Designing a nanobody against a MarR family regulator

The target is a DNA-binding MarR family transcriptional regulator from Klugiella xanthotipulae.

Target sequence: MYSTCMRHDLSAIDDALLRLRRIWEAPSRVTTEQGTPIDTSTVLIVDAITRLRYPDGPAHTPVHIAEVATRLDVTPSTASRLVNKAVAIGMVSRTPSPRDPRAAALHLTEEGEKLAHSAQAFREGYLARLVARWSSSELSVFATLLTRFANEGEQIEPSTAPR

Starting nanobody, numbered sequentially along the chain: QVQLVESGGGLVQPGGRLRLSCAASGFTFSNYIMQWYRQSPGTERELVAAINPGSGSTDYGDSVKGRFTISRDNAKTTVYLEMNSLKPEDTATYYCSAARMLGAYWGRGTQVTVSS

Backbone model:
């Protein structure tokens, strides 16, 4: 049994999350700065590569299909097909992985970098408009709690934590 | 099918006024940030005004603050830009845009020319 206050807050979070799924609705295709139509999935691929290559680690680690698949919550075969599209239109390139030549290391091309930067700027601008009237304290707390919530949702129960 | 159709552009003298309209269809209009952008030849597209879906909060480019007003009518699925005290620098193609987190729809634009 849990408290009435906890039940009320969980219900509010549930409603908010269901309503928020709609902000992710977007055209299946977007237009590049050059006027070329491009799948929204290609934008997500370049974003995934951008985020994965700077994970705050001390050694830089190549980005692979498996990590992209995990980041986008798709199968490896789906990730491979989406990466192939991104390569075909000049946004991503492959090289053999240094430790496993059977695995491809993924990189952004110059055009892929431009797409990733403009797409991230667009998303940050969208967020800034939504929270324009929030105090800096409110925004900071929200960013911290939302990030923590997202991290919990991505985890399988820890099995190796020290006791 | 998504459509954004801008209208109300034209030729006007400095100090004049215009009202732009953008009729939208093919998506849930009330859930989108509606925006006006403009672009002159040889320049990058710049934000003119934006209006949030929920609160109706607005934002404006620095060069148009106090002169332009964005509004929306969710029942008519239409966004407006009232343009006052127009200057030659306001000459541009004006584009309507409907935005969500991952991207935006764009209209074809309407020309505004401010000429003495």
């Amino acid at each position: 049994m849990y408290s009435t206050c906890m039940r009320h807050d969980l219900s509010a979070i549930d409603d908010a999350l269901l309503r928020l799924r709609r902000i992710w609705e977007a055209p299946s295709r977007v237009t590049t700065e050059q006027g070329t139509p491009i799948d929204t999935s290609t934008v997500l691929i370049v974003d995934a590569i951008t985020r994965l290559r700077y994970p705050d680690g001390p050694a830089h680690t190549p980005v692979h299909i498996a990590e992209v698949a995990t980041r986008l919550d798709v199968t490896p075969s789906t990730a491979s097909r989406l990466v192939n599209k991104a390569v075909a239109i000049g946004m991503v390139s492959r090289t053999p992985s240094p430790r496993d030549p059977r695995a491809a290391a993924l990189h952004l091309t110059e055009e892929g970098e431009k797409l990733a930067h403009s797409a991230q700027a667009f998303r940050e601008g969208y967020l800034a408009r939504l929270v324009a009237r929030w105090s800096s304290s409110e925004l900071s707390v929200f960013a911290t709690l939302l990030t923590r919530f997202a991290n919990e949702g991505e985890q399988i129960e820890p099995s190796t934590a020290p006791r | 099918q998504v459509q954004l159709v801008e209208s109300g552009g034209g030729l006007v003298q400095p100090g004049g006024r215009l009202r732009l309209s953008c009729a939208a269809s093919g998506f849930t209009f009330s859930n989108y940030i509606m925006q006006w952008y403009r672009q002159s030849p040889g320049t990058e597209r710049e934000l003119v005004a934006a209006i949030n879906p929920g609160s109706g909060s607005t934002d404006y480019g620095d060069s148009v603050k106090g002169r332009f007003t964005i509004s929306r009518d969710n029942a008519k699925t239409t966004v407006y830009l009232e343009m006052n005290s127009l200057k030659p620098e306001d000459t541009a193609t004006y584009y309507c845009s409907a935005a969500r987190m991952l991207g935006a729809y764009w209209g074809r634009g309407t020309q505004v020319t401010v000429s003495s």

All structures and binding outcomes described here are computed rather than measured.

The first variant, Ala99Pro in the nanobody's CDR3, is predicted to be deleterious. Ala99 only grazes the target's Phe122 and Tyr126, yet with proline there the model finds no reliable binding arrangement. Proline restricts the backbone and may distort the base of the loop. The starting sequence remains the working design.

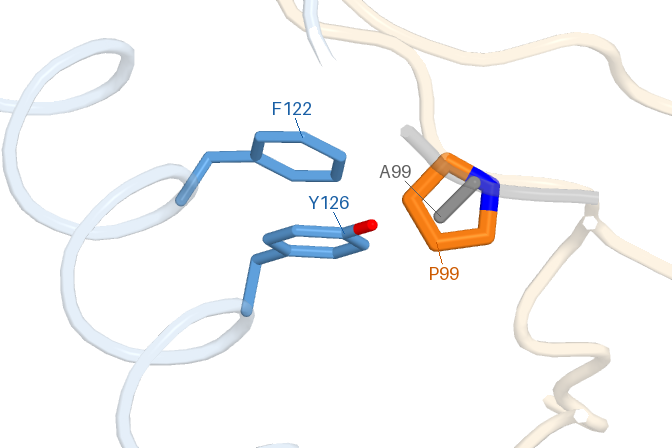
Ala99Pro laid onto the earlier design's pose near target Phe122 and Tyr126, with the old side chain gray, the new one orange and target residues blue. Here and below, any dashes link polar atoms that lie close in one sampled model; a bond that most other predictions lack is treated as absent in the text.

Ala50Val/Asn52Glu, in CDR2, is predicted to bind more weakly. Ala50 lies lightly against the target's Arg129, and Asn52 hydrogen bonds to that arginine's backbone. The variant cannot be placed with confidence. Glutamate lacks asparagine's ability to donate a side-chain hydrogen bond, and valine adds bulk, so either could be responsible.

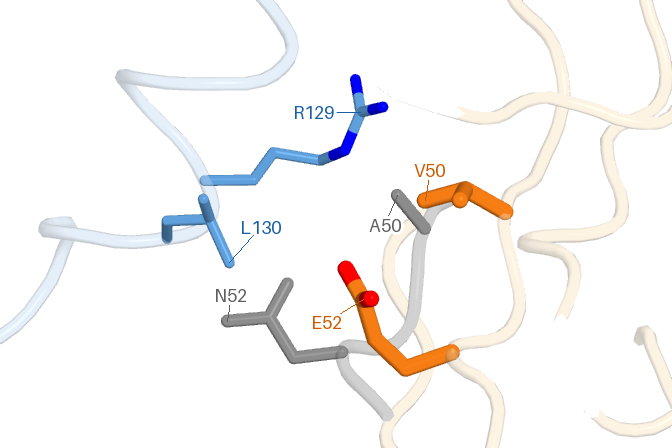
Ala50Val/Asn52Glu near target Arg129 and Leu130.

Leu102Ile in CDR3 is also predicted to be deleterious. Leu102 nestles among the target's Trp24, Ala26, Thr40 and Leu44, whereas isoleucine yields no dependable complex. The two side chains are equally large and similarly hydrophobic, but isoleucine branches closer to the backbone, which suggests that this site selects for shape.

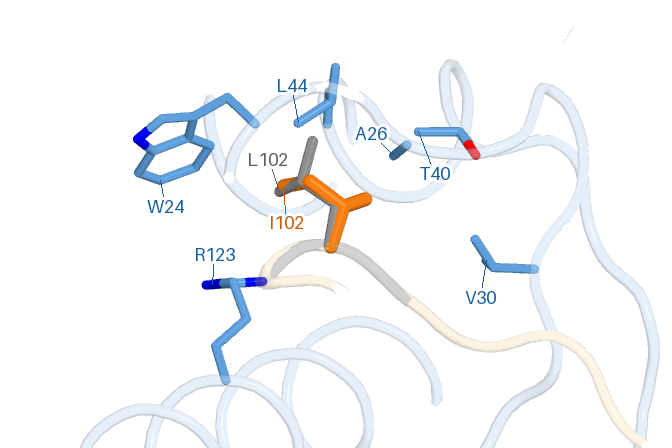
Leu102Ile among target Trp24, Ala26, Val30, Thr40, Leu44 and Arg123.

With Ile33Tyr in CDR1, the prediction is weaker binding. Ile33 rests against Tyr126 and Arg129 on a target helix, and with tyrosine the binding mode becomes uncertain. A compact aliphatic group may fit here better than a longer side chain with a polar tip.

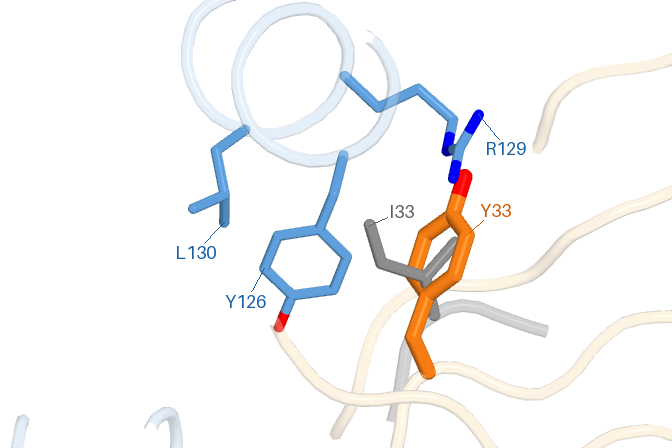
Ile33Tyr beside target Tyr126, Arg129 and Leu130.

Ala99Ser/Gly103Thr, in CDR3, is predicted to be deleterious. Ala99 brushes the target's Phe122 and Tyr126, and Gly103 its Val30 and Phe122. The replacements bring hydroxyl groups toward a mostly nonpolar surface, and no convincing complex emerges. Polarity or crowding at either position could be the cause.

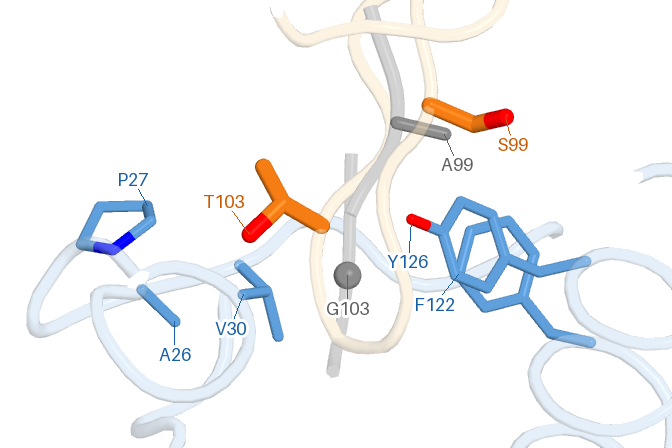
Ala99Ser/Gly103Thr near target Ala26, Pro27, Val30, Phe122 and Tyr126.

Gln35Asp, at the end of CDR1, is predicted to be beneficial. Gln35 hydrogen bonds to the target's Arg129, and aspartate turns this contact into a salt bridge. Putting a negative charge where the arginine already reaches probably explains the gain. This variant becomes the working design.

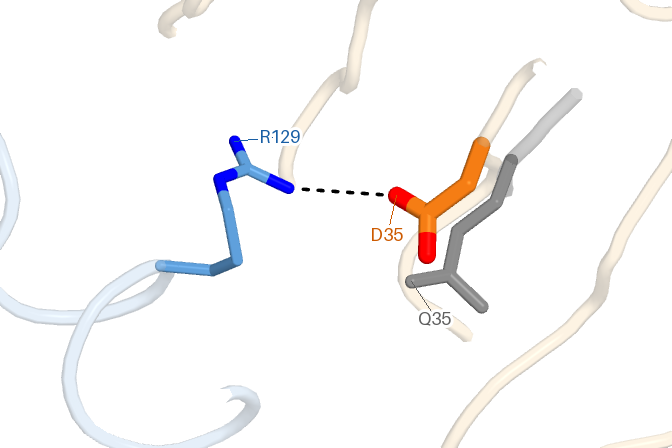
Gln35Asp with target Arg129.

Ala50Glu is predicted to bind much more weakly. In the working design, Ala50 of CDR2 sits snugly against the target's Arg129, but glutamate leaves the nanobody without a well-defined placement. Proximity to an arginine is not enough to make an acid useful. The larger side chain may crowd this spot or repel the binder's own Asp35.

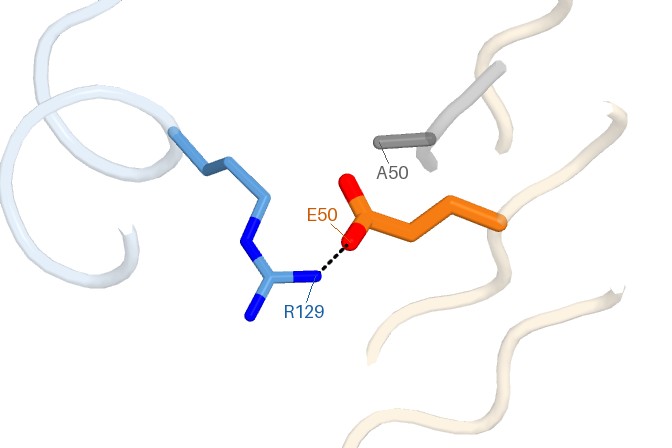
Ala50Glu beside target Arg129.

For Ser57Trp in CDR2, the predicted effect is deleterious. Ser57 hardly reaches Arg133, in a target loop, while tryptophan packs against it. Aromatic rings often pair well with arginine, so the contacts do not explain the loss. More contact does not necessarily mean a better design.

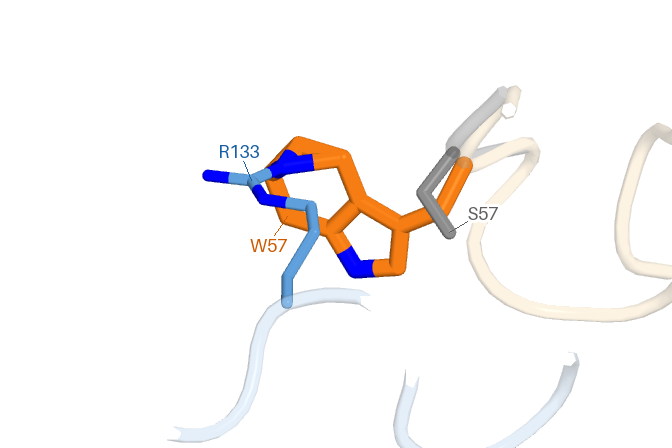
Ser57Trp with target Arg133.

Met101Gln in CDR3 is predicted to weaken binding. Met101 is surrounded by the target's Ile23, Trp24, Arg123, Tyr126 and Leu127, and the glutamine variant has no trustworthy pose. Glutamine is similar in length, but its amide is likely costly to bury in a largely hydrophobic pocket that seems suited to a flexible, nonpolar chain.

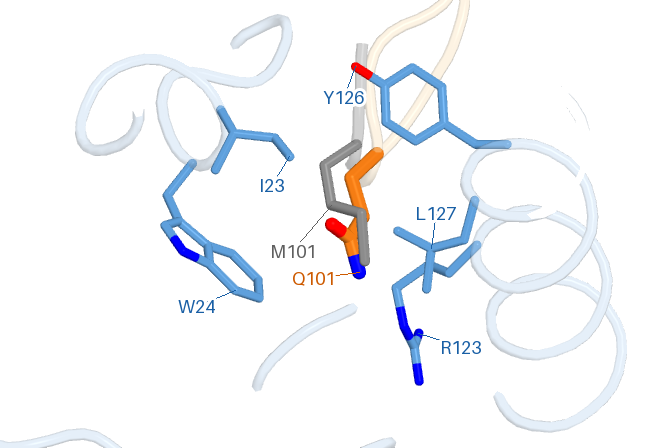
Met101Gln among target Ile23, Trp24, Arg123, Tyr126 and Leu127.

Ala50Val/Arg100Pro is predicted to be strongly deleterious. Ala50 contacts the target's Arg129, while Arg100 of CDR3 lies along the target's Arg22 and hydrogen bonds to its backbone. The model cannot settle on a complex for the variant. Valine may crowd Arg129 and proline may bend CDR3 unfavorably, but their effects cannot be separated.

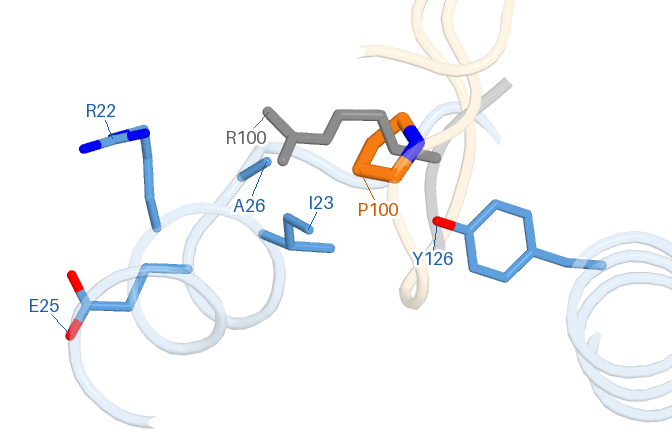
Arg100Pro, from Ala50Val/Arg100Pro, near target Arg22, Ile23, Glu25, Ala26 and Tyr126.

Much weaker binding is predicted for Ala50Glu/Tyr105Trp. Ala50 normally meets the target's Arg129, and Tyr105 of CDR3 leans on its Pro27, a common pairing of rings. The variant's position on the target is unresolved. Because Ala50Glu alone already gives a large predicted loss, this says little about tryptophan at 105.

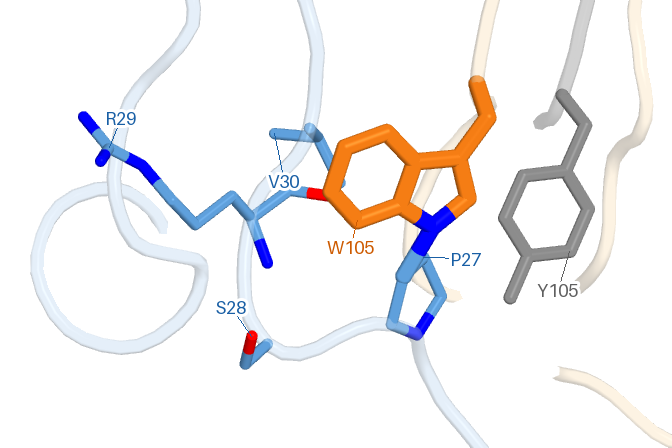
Tyr105Trp, from Ala50Glu/Tyr105Trp, near target Pro27, Ser28, Arg29 and Val30.

Ile33Lys/Ala99Val is predicted to bind far more weakly. In the working design, Ile33 covers the target's Tyr126, Arg129 and Leu130, with Ala99 at the edge of Phe122 and Tyr126. No reliable arrangement survives the replacements. Lysine puts a positive charge near Arg129, and valine enlarges a small residue, so both are plausible culprits.

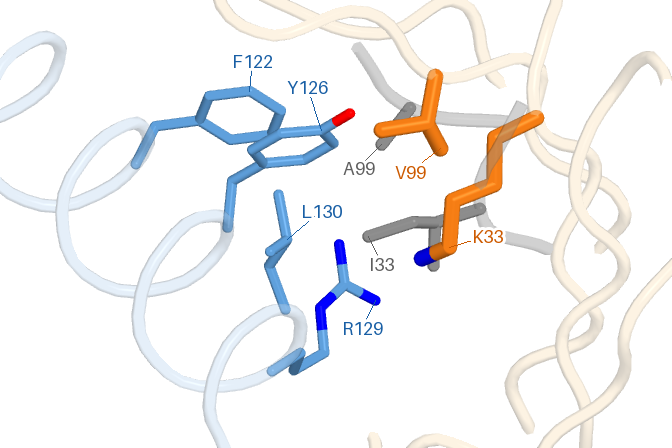
Ile33Lys/Ala99Val near target Phe122, Tyr126, Arg129 and Leu130.

Tyr105Asp is predicted to be deleterious. The ring of Tyr105 lies against the target's Pro27, whereas the aspartate variant cannot be docked with confidence. A short, charged side chain presumably offers the proline little to rest on.

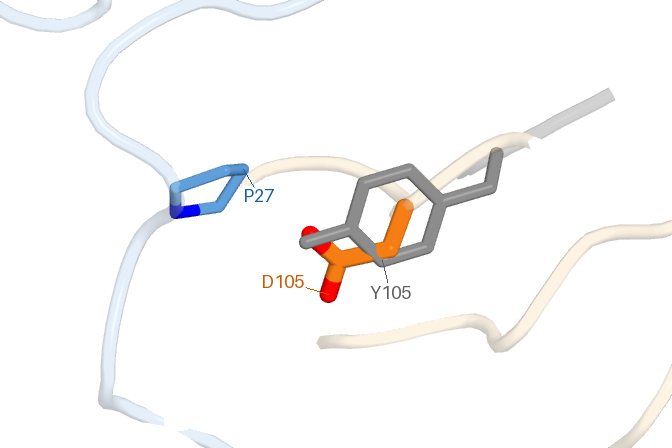
Tyr105Asp beside target Pro27.

For Ala99Gly/Gly103Phe, the predicted effect is strongly deleterious. Both original residues touch the target only lightly, Ala99 at Phe122 and Tyr126, and Gly103 at Pro27, Val30 and Phe122. Again the binding mode is uncertain. Glycine at 99 may loosen the loop, or a ring at 103 may not fit. Residues with little contact can still matter to a loop's shape.

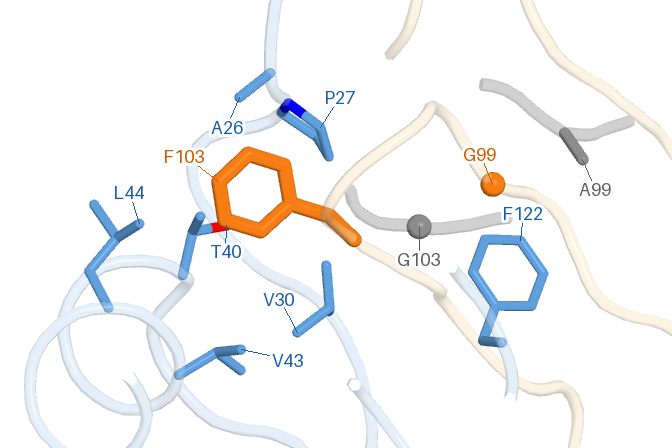
Ala99Gly/Gly103Phe near target Ala26, Pro27, Val30, Thr40, Val43, Leu44 and Phe122.

Phe27His/Tyr32Phe, in CDR1, is predicted to bind much more tightly. Position 27 has no persistent target contact before or after, and position 32 loses its faint contact with the target's Glu25. The gains appear elsewhere. The backbone of the binder's Asn31 now hydrogen bonds to the target's Tyr126, Asn52 packs against Arg129, and Arg100 against Tyr126, while the binder's Ala104 leaves Phe122. The pair may act indirectly by reshaping CDR1, though neither replacement can be credited alone. Both are carried into the working design.

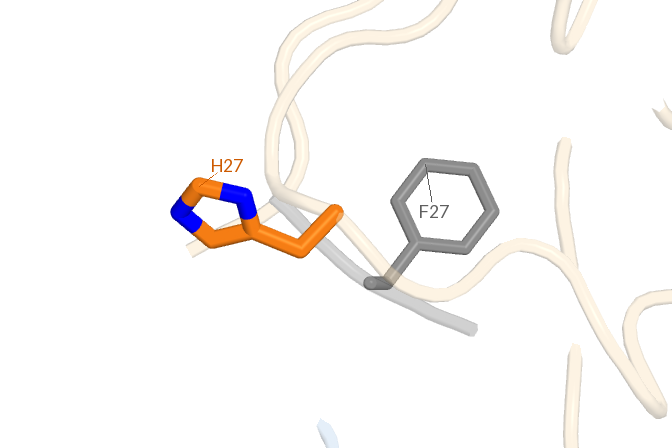
Phe27His, with the old binder laid onto the new pose and no target residue close enough to be drawn.

Arg100Gly is predicted to be beneficial. In the working design, Arg100 of CDR3 contacts the target's Arg22, Ile23 and Tyr126, hydrogen bonds to the Arg22 backbone and forms a salt bridge with Glu25. Glycine only skims the target's Ile23, Phe122 and Tyr126. However, the binder's His27 now reaches Arg22, and Phe32 settles against Arg22 and Ile23. Removing the long side chain apparently makes room for CDR1, and glycine's flexibility, which proline would not offer, may also help. The working design takes on this replacement.

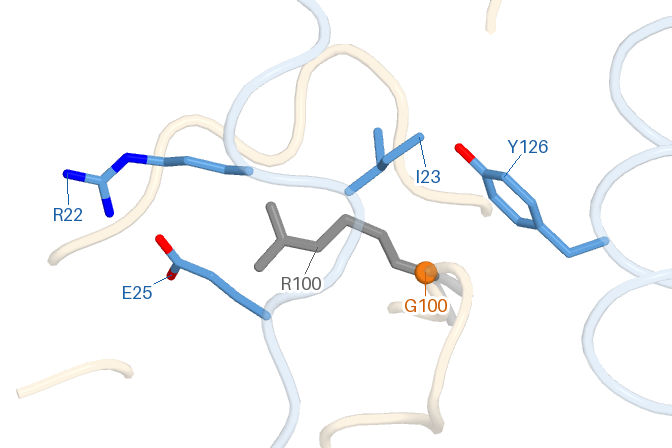
Arg100Gly near target Arg22, Ile23, Glu25 and Tyr126.

Pro53Ala/Met101Phe is predicted to be strongly deleterious. Pro53 of CDR2 packs against the target's Leu130, a contact that alanine loses. Phe101 keeps methionine's neighbors and its backbone hydrogen bond with the target's Ile23. Elsewhere, the binder's Asn31 loses its contact with Leu20 and its hydrogen bond to Tyr126, and Phe32 leaves Arg22, although the binder's Thr28 gains Arg22 and Ala104 regains Phe122. Either the missing proline or the bulkier ring may shift the nanobody enough to unseat CDR1. The working design is unchanged.

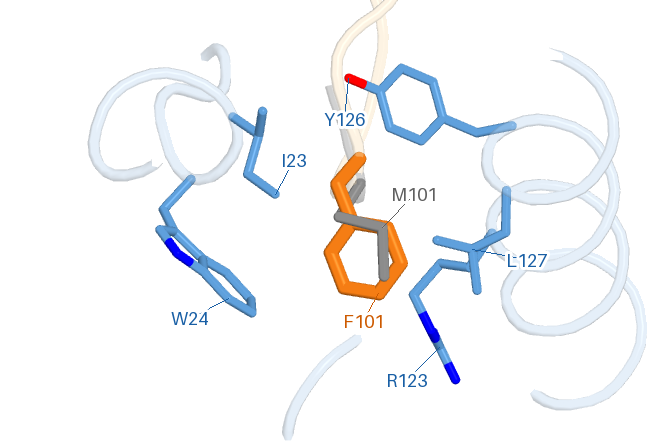
Met101Phe, from Pro53Ala/Met101Phe, among target Ile23, Trp24, Arg123, Tyr126 and Leu127.

The best design overall carries Phe27His/Tyr32Phe/Gln35Asp/Arg100Gly. It is predicted to bind much more tightly than the starting nanobody, with a confidently modelled interface.

Final sequence: QVQLVESGGGLVQPGGRLRLSCAASGHTFSNFIMDWYRQSPGTERELVAAINPGSGSTDYGDSVKGRFTISRDNAKTTVYLEMNSLKPEDTATYYCSAAGMLGAYWGRGTQVTVSS

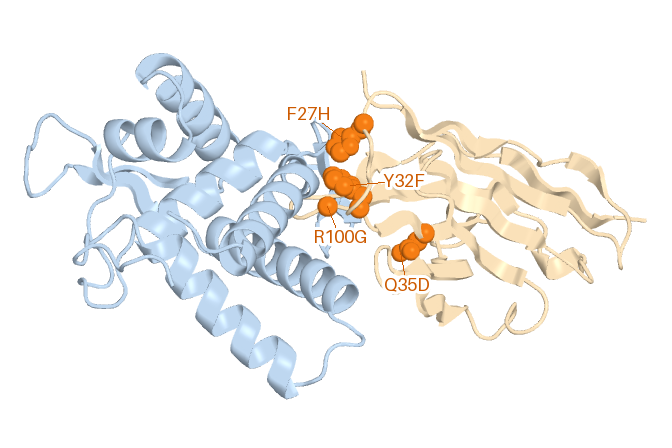
The final complex, with the target pale blue, the binder pale orange and side chains that differ from the start shown as orange spheres.

The predictions favor a binder that fills the target's hydrophobic sites with well-matched shapes. Methionine at binder position 101 occupies the pocket formed by Ile23, Trp24, Arg123, Tyr126 and Leu127, and leucine at 102 meets Trp24, Ala26 and Leu44. Tyrosine at 105 covers the target loop from Glu25 to Pro27 and hydrogen bonds to the Ala26 backbone.

Around the target's Arg129, the models favor aspartate at binder position 35 for a salt bridge and compact isoleucine at 33. Asn52 and the Ile51 backbone supply hydrogen bonds, and Pro53 rests on the neighboring Leu130. On the side of the target's Arg22 and Ile23, they favor glycine at 100 in the presence of His27 and Phe32. These CDR1 residues then reach the target, with His27 hydrogen bonding to Glu25, while the binder's Asn31 engages Leu20 and Tyr126.

The predictions argue against glutamine at binder position 101, isoleucine at 102, aspartate at 105, tyrosine at 33, glutamate at 50, tryptophan at 57 and proline at 99. More broadly, they favor leaving Ala50, Ala99 and Gly103 as they are, although much of that evidence comes from paired replacements.